# Minibinder variants against an NlpC/P60 domain-containing protein

The target is an NlpC/P60 domain-containing protein from Pseudomonadota.

Target sequence: MDRPAYLRSLIGRPWSSSASCWHLAREVEREMFGRELPDAEVPSLPSWRWMIESIEGHPERARWREVERRPHGLVTAADGALVLMARSNRPAHIGVWLRPEQAIIHADQGAGVMLELMTTLRARGWARLRFYEPI

Starting binder: MIQGEDDDYIYLIPISRKYEKDGKIYEDVYLFPYDKKKGTLMIHYFHYLLSGKRSPEYSQKTYPV

Modelled complex:
Amino acid sequence: MDRPAYLRSLIGRPWSSSASCWHLAREVEREMFGRELPDAEVPSLPSWRWMIESIEGHPERARWREVERRPHGLVTAADGALVLMARSNRPAHIGVWLRPEQAIIHADQGAGVMLELMTTLRARGWARLRFYEPI
Amino acid sequence: MIQGEDDDYIYLIPISRKYEKDGKIYEDVYLFPYDKKKGTLMIHYFHYLLSGKRSPEYSQKTYPV
């Protein structure tokens, strides 16, 4: 796979109910990491609480380990880790951690598919991040 | 200088620059992960429009060692 070319092909795709944050995460995990994530219906405006409860109650959860966040340094999550994301007064979101790029690829309802650096995410107010890496 | 390291990569200190052009604020970011297993230096380039909502431009070059 030509990883940079694939990532560029994703950027700019519009969001829709059939091309949501979960659909993008499923594609990326399949195409880049050879993993099949379960199909799921994600609300268009999920809350942080709904996201957490849905993940913690899903059978797939047992195949993933949450990575402890450290206050300093680089994110230590494995390449292809799933990332739950939230910011104030906005719906929760899910994306995929790309370790060499130090960035998260995600499908935003307003902007479409984006590849965002950790520094840019933090500057834009993404304050709640939880990383899950495969076991 | 090294920003950090994991089992696969050494991450050299990134370079970033913000600038204004035509009333818009941009940021260029260069990341330098060194792939320890392949012996190659990668340069990841991101170009952001910070004053708007466009997705970044992204590209990569690889340098053998």

Every structure here, and every gain, loss or lack of change in binding, is computed rather than measured.

## Round 1

Binder loop residue L50 only grazes the target's R124. Does L50→K reduce the predicted affinity?

Result: No, it stays about the same, and the starting binder remains the current lead. The lysine brushes target T120, while binder H44 loses a hydrogen bond and P56 a contact. Position 50 seems too peripheral for this swap to matter.

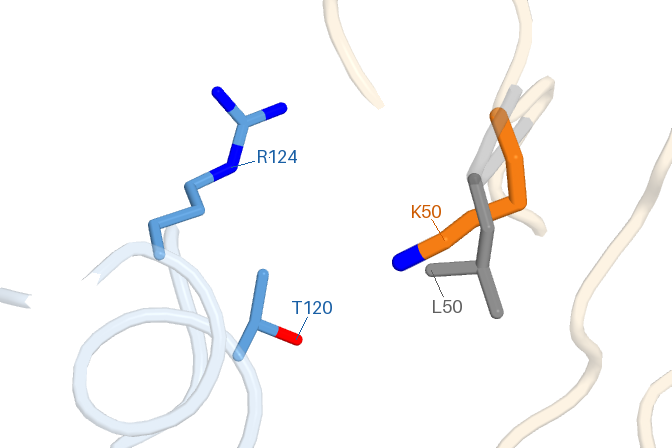
L50→K beside target T120 and R124, with the old side chain gray, the new one orange and target residues blue. Only one of the repeated predictions is pictured each time, with dashes for its possible hydrogen bonds; the text goes by what most predictions agree on, which may be fewer bonds.

## Round 2

Binder H44 hydrogen-bonds to the target's P100 backbone and touches its E101. Binder Y48 hydrogen-bonds to the backbone of target L115 and L117. What are H44→Y and Y48→L likely to do to binding?

Result: Greatly diminish it, the prediction says. No reliable bound structure emerges. Leucine's side chain cannot form hydrogen bonds, which may contribute, but the two effects cannot be separated.

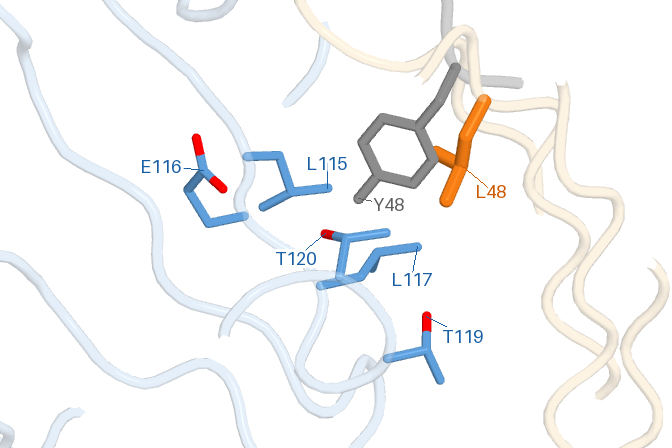
Y48→L near target L115, E116, L117 and T120.

## Round 3

Binder L31 rests against target E101, while binder S55 touches target M114 and hydrogen-bonds to the neighbouring V113 backbone. Do L31→F and S55→A strengthen the modelled hold on the target?

Result: No, predicted binding gets weaker, and the binder's placement is uncertain. Either the bulkier ring or the missing hydroxyl could be involved.

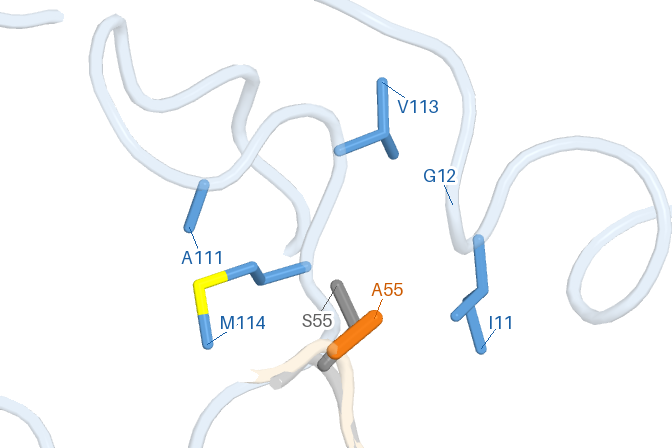
S55→A near target I11, V113 and M114.

## Round 4

Q60, on the binder's sixth strand, lies against target P4. How is the computed thermodynamic favourability of binding affected by Q60→M?

Result: It goes up, and this variant becomes the current lead. Methionine keeps the contact, and its flexible, nonpolar chain probably suits the proline ring better than an amide does. Binder M42 and H44 also settle against target P100, though H44 loses its hydrogen bond there.

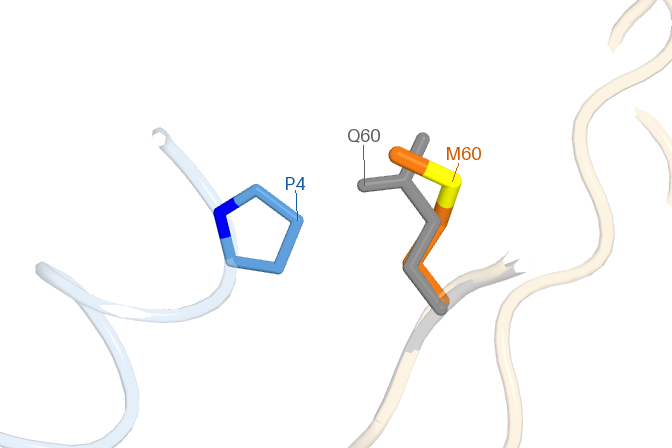
Q60→M beside target P4.

## Round 5

Binder Q3 touches target L74, and binder H44 lies against target P100 and E101. Do Q3→A and H44→K reduce the predicted affinity?

Result: Yes, sharply, and the complex cannot be modelled with confidence. Shortening one side chain and replacing a ring with a flexible lysine may both cost close contact, but this round cannot tell their effects apart.

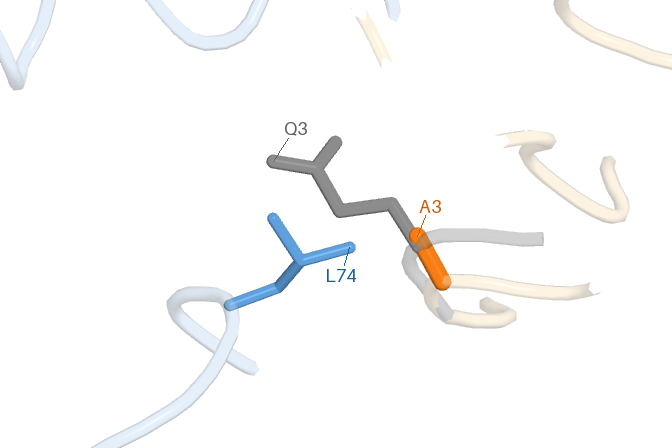
Q3→A beside target L74, with the variant laid onto the earlier design's pose.

## Round 6

Binder loop residue R54 makes only slight contact with target M114. What is R54→P likely to do to binding?

Result: Likely nothing much, by the prediction, so it is not kept. Proline nestles against target M114 and R124, but binder M42 leaves target P100 and binder S55 loses its hydrogen bond. The gains and losses may cancel.

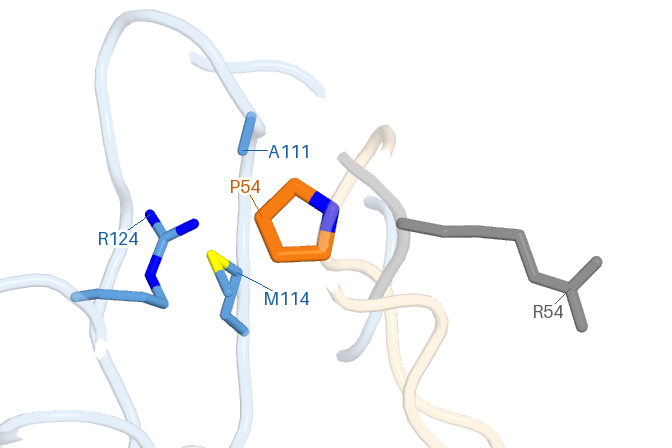
R54→P among target A111, M114 and R124.

## Round 7

S55, on the binder's sixth strand, hydrogen-bonds to the backbone of target V113. Does S55→M strengthen the modelled hold on the target?

Result: No, predicted binding stays roughly where it was, and the current lead stands. Methionine meets target G12 and the binder shifts, gaining contacts with target Q102 while its D6 loses a salt bridge to target R99. The serine's hydrogen bond appears replaceable.

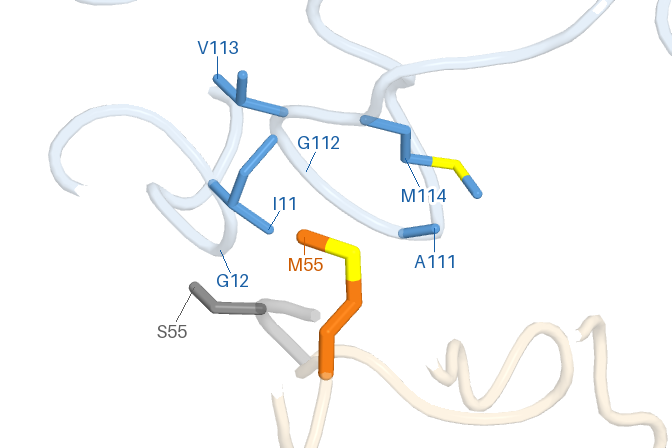
S55→M near target G12, V113 and M114, with the old binder laid onto the new pose.

## Round 8

P56, on the same binder strand, sits against target L115. How is the computed favourability of binding affected by P56→V?

Result: It goes up greatly, and V56 joins M60 in the current lead. Valine contacts target I11 and M114. Binder Y48 gains target M114, binder K53 reaches target A111, and binder R54 forms a salt bridge with target D108, although the serine at 55 loses its hydrogen bond. Valine favours strands and restores the backbone NH that proline lacks, so it may improve both local shape and hydrophobic fit.

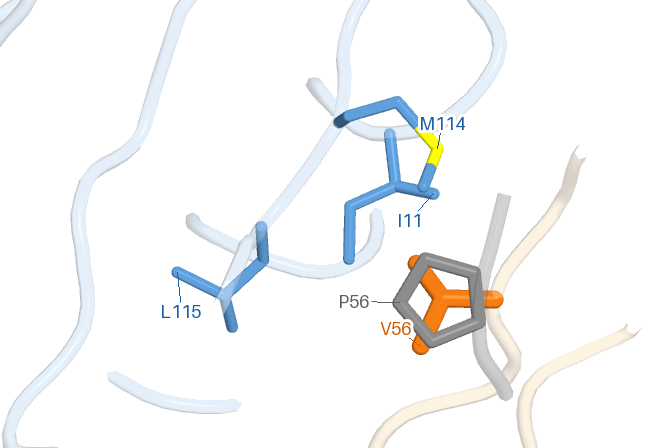
P56→V among target I11, M114 and L115.

## Round 9

P33, on the binder's fourth strand, just brushes target P100. Does P33→R reduce the predicted affinity?

Result: No, it leaves it about as is, and the mutation is dropped. Arginine hydrogen-bonds to the P100 backbone, but the loss of binder D8's salt bridge to target R99 may offset that gain.

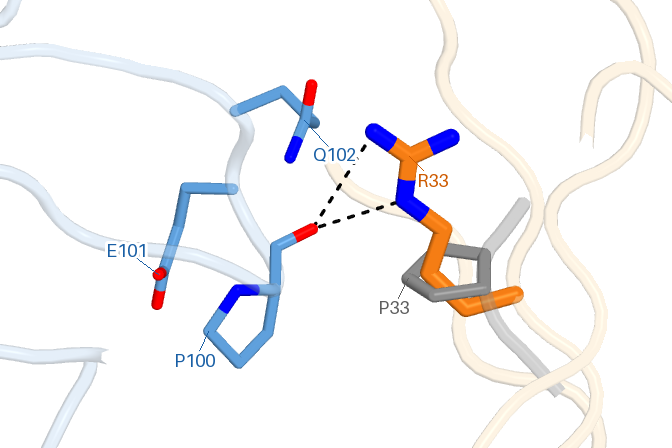
P33→R near target P100, E101 and Q102.

## Round 10

Binder Q3 leans on target L74, and binder H44 on target P100 and E101. What are Q3→E and H44→Y likely to do to binding?

Result: Likely diminish it, according to the prediction. Tyrosine keeps both contacts and adds a hydrogen bond to E101, but the new glutamate finds no steady partner, and binder R54 loses its bridge to target D108. A charge may be unwelcome beside the target's leucine, though either mutation could be responsible.

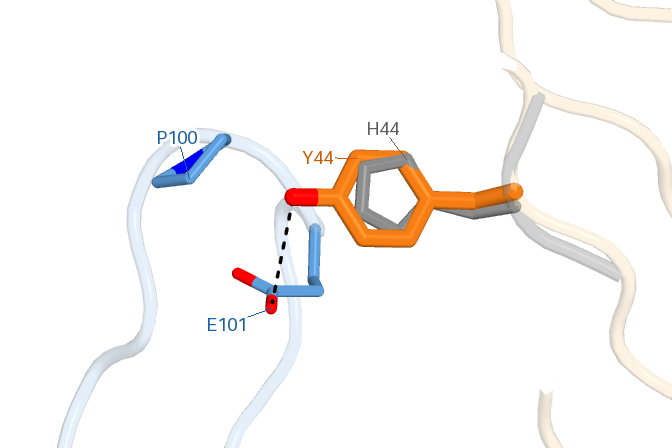
H44→Y beside target P100 and E101.

## Round 11

Binder M60 rests on P4, in a target helix. Does M60→Y strengthen the modelled hold on the target?

Result: No, predicted binding gets much weaker. Tyrosine still touches P4, so the contacts do not explain the drop. Its rigid ring may simply fit less well than methionine.

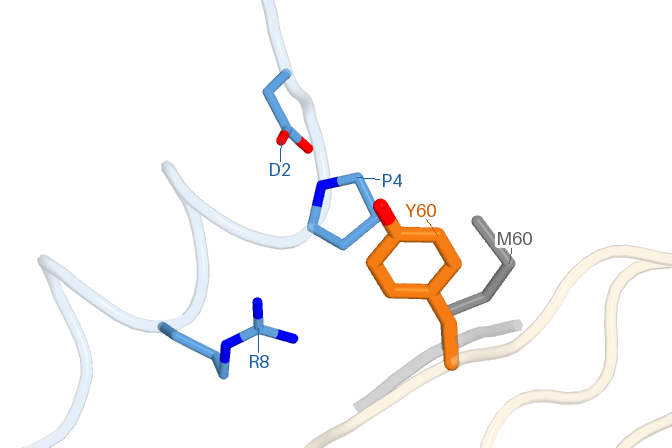
M60→Y near target D2, P4 and R8.

## Round 12

Binder Q3 contacts target L74, while binder P33 hardly reaches target P100. How is the computed favourability of binding affected by Q3→V and P33→L?

Result: It is essentially unaffected, and neither is kept. Leucine sits more fully against P100, but valine only skims L74 and binder D8 loses its salt bridge, plausibly an even trade.

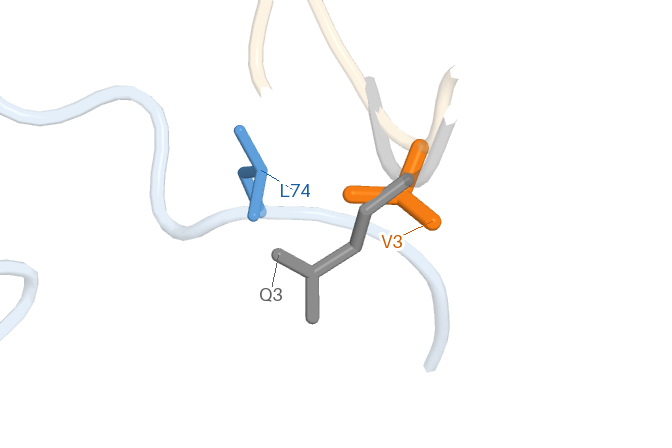
Q3→V beside target L74.

## Round 13

Binder D6 forms a salt bridge with target R99, and binder F46 lies on target L115 and L117. Do D6→L and F46→G reduce the predicted affinity?

Result: Yes, severely, leaving no dependable model of the complex. Removing a charge pair and a large hydrophobic side chain together probably undermines two parts of the interface.

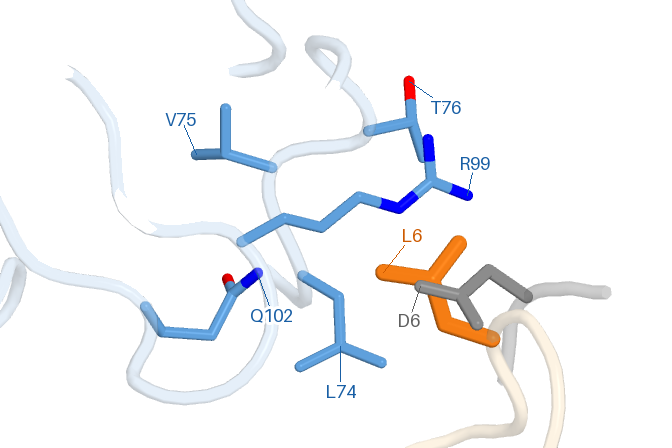
D6→L near target L74, T76, R99 and Q102.

## Round 14

F46, on the binder's fifth strand, spans target L115 and L117. What is F46→V alone likely to do to binding?

Result: It is predicted to diminish it greatly. Valine reaches only L117, and binder K53, R54 and Y58 lose contacts, despite some gains elsewhere. Being nonpolar seems insufficient here: the side chain apparently needs the size to cover both leucines.

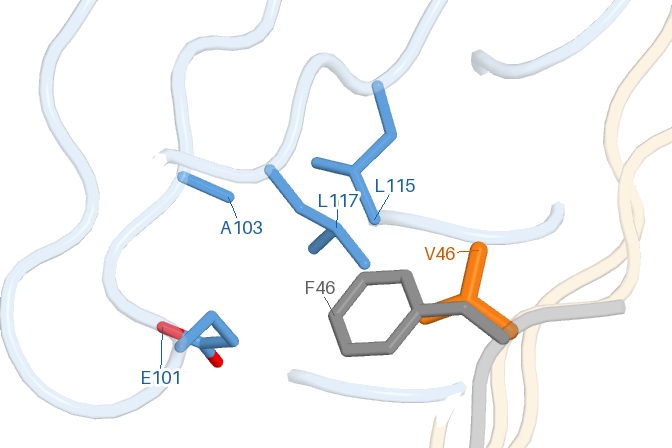
F46→V near target A103, L115 and L117.

## Round 15

D6, on the binder's first strand, pairs with the positively charged target R99. Does D6→L alone strengthen the modelled hold?

Result: No, predicted binding gets weaker. Leucine touches target L74, T76 and R99 but cannot form a salt bridge. Binder D7 gains a bridge to that arginine as binder D8 loses one. The added contacts apparently do not make up for the missing charge.

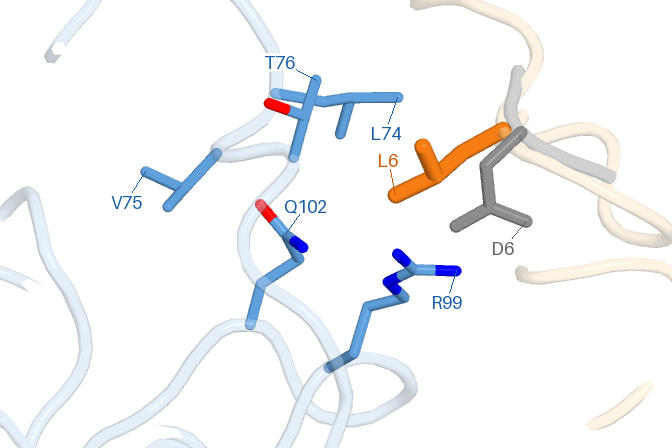
D6→L among target L74, T76 and R99.

## Round 16

Binder Y48 touches target M114 and L117 and hydrogen-bonds to that strand's backbone, while binder M60 meets target P4. How is the computed favourability of binding affected by Y48→I and M60→E?

Result: It goes down. Isoleucine loses those hydrogen bonds and only grazes target L117 and T120. Glutamate stays on P4 but puts a charge against a nonpolar ring. Either could account for the decline.

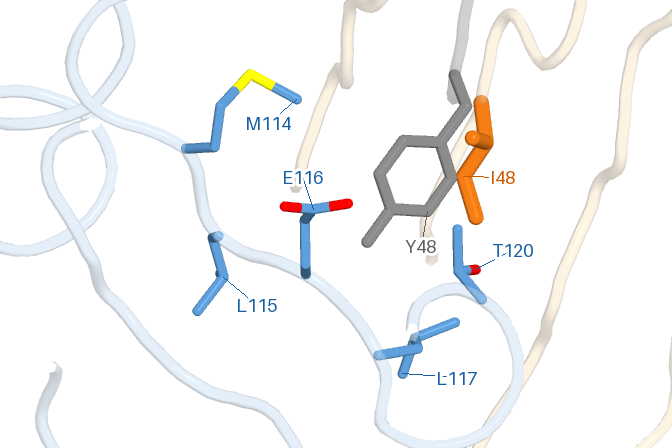
Y48→I near target M114, L115, L117 and T120.

## Round 17

Binder D6 bridges to target R99, and binder M60 lies against target P4. Do D6→N and M60→E reduce the predicted affinity?

Result: Yes, by a wide margin, with no trustworthy bound arrangement. The pair removes a charge that has a partner and adds one at a nonpolar contact, so both may hurt.

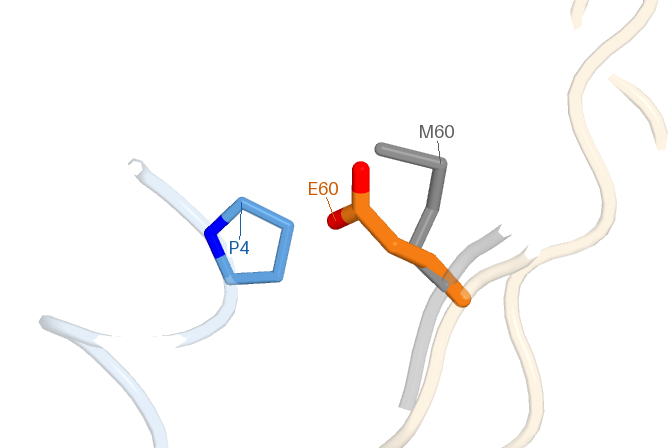
M60→E beside target P4, with the variant laid onto the earlier design's pose.

## Round 18

Binder P33 lightly touches target P100. Binder R54 forms salt bridges with target D108 and E116 and lies against target A111 and the similarly charged R124. What are P33→V and R54→P likely to do to binding?

Result: Likely enhance it, the prediction says, and both enter the current lead. Valine still only brushes P100. Proline keeps the A111 and R124 contacts without the salt bridges, while binder F46 gains target A103 and binder Y48 gains target E116. Relief of charge repulsion, a stiffer loop or a better strand residue at 33 could each help. R54→P alone was neutral in an earlier lead, so neither mutation can take sole credit.

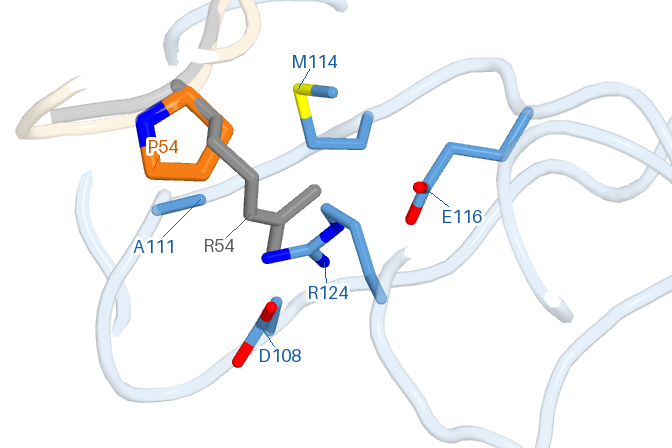
R54→P among target D108, A111, E116 and R124.

## Round 19

Y11, on the binder's second strand, rests against target L74 and Q102, while binder F46 covers target A103, L115 and L117. Do Y11→M and F46→D strengthen the modelled hold on the target?

Result: No, predicted binding gets much weaker, and the current lead stands. The binder cannot be placed reliably on the target. Aspartate is short and charged, so it probably suits that hydrophobic patch poorly, in keeping with the drop for valine at the same position. Losing the tyrosine ring may also contribute.

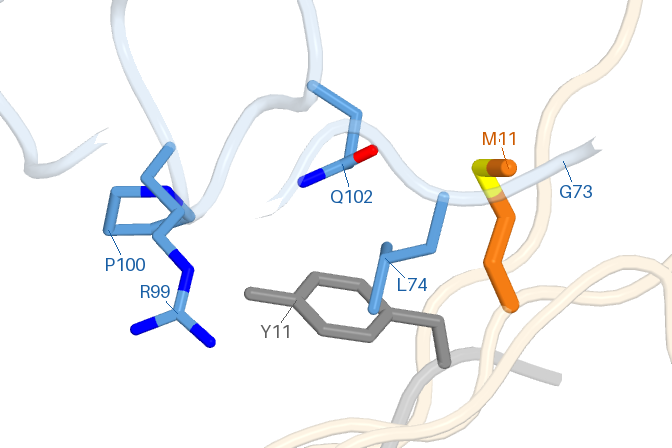
Y11→M near target L74, R99, P100 and Q102.

## The best design

The round 18 variant ranks highest. It carries P33→V, R54→P, P56→V and Q60→M, has a confidently modelled interface, and is predicted to bind far better than the starting binder.

Final sequence: MIQGEDDDYIYLIPISRKYEKDGKIYEDVYLFVYDKKKGTLMIHYFHYLLSGKPSVEYSMKTYPV

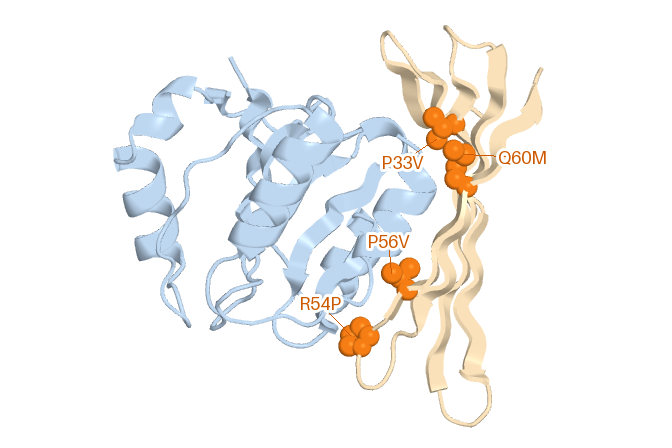
The whole final complex, with the target pale blue, the binder pale orange and side chains that differ from the start as orange spheres.

## What does this target want from a binder?

The predictions favour hydrophobic cover for the target strand bearing M114, L115 and L117. On the binder, that means a large ring at 46 and a strand-forming valine at 56 that also reaches target I11, joined by a flexible, nonpolar methionine at 60 against target P4. Binder Y48 and H44 add hydrogen bonds to the target backbone and look worth keeping, though each is changed only alongside another mutation. Binder Y9, Y11 and Y58 supply further aromatic contacts whose individual worth is untested.

The predictions also favour an acidic side chain at binder position 6, facing target R99, while binder positions 33, 50, 54 and 55 tolerate some variation. They argue against shrinking the binder's F46, replacing its D6 with a nonpolar residue, or placing proline at 56 or tyrosine, and possibly glutamate, at 60.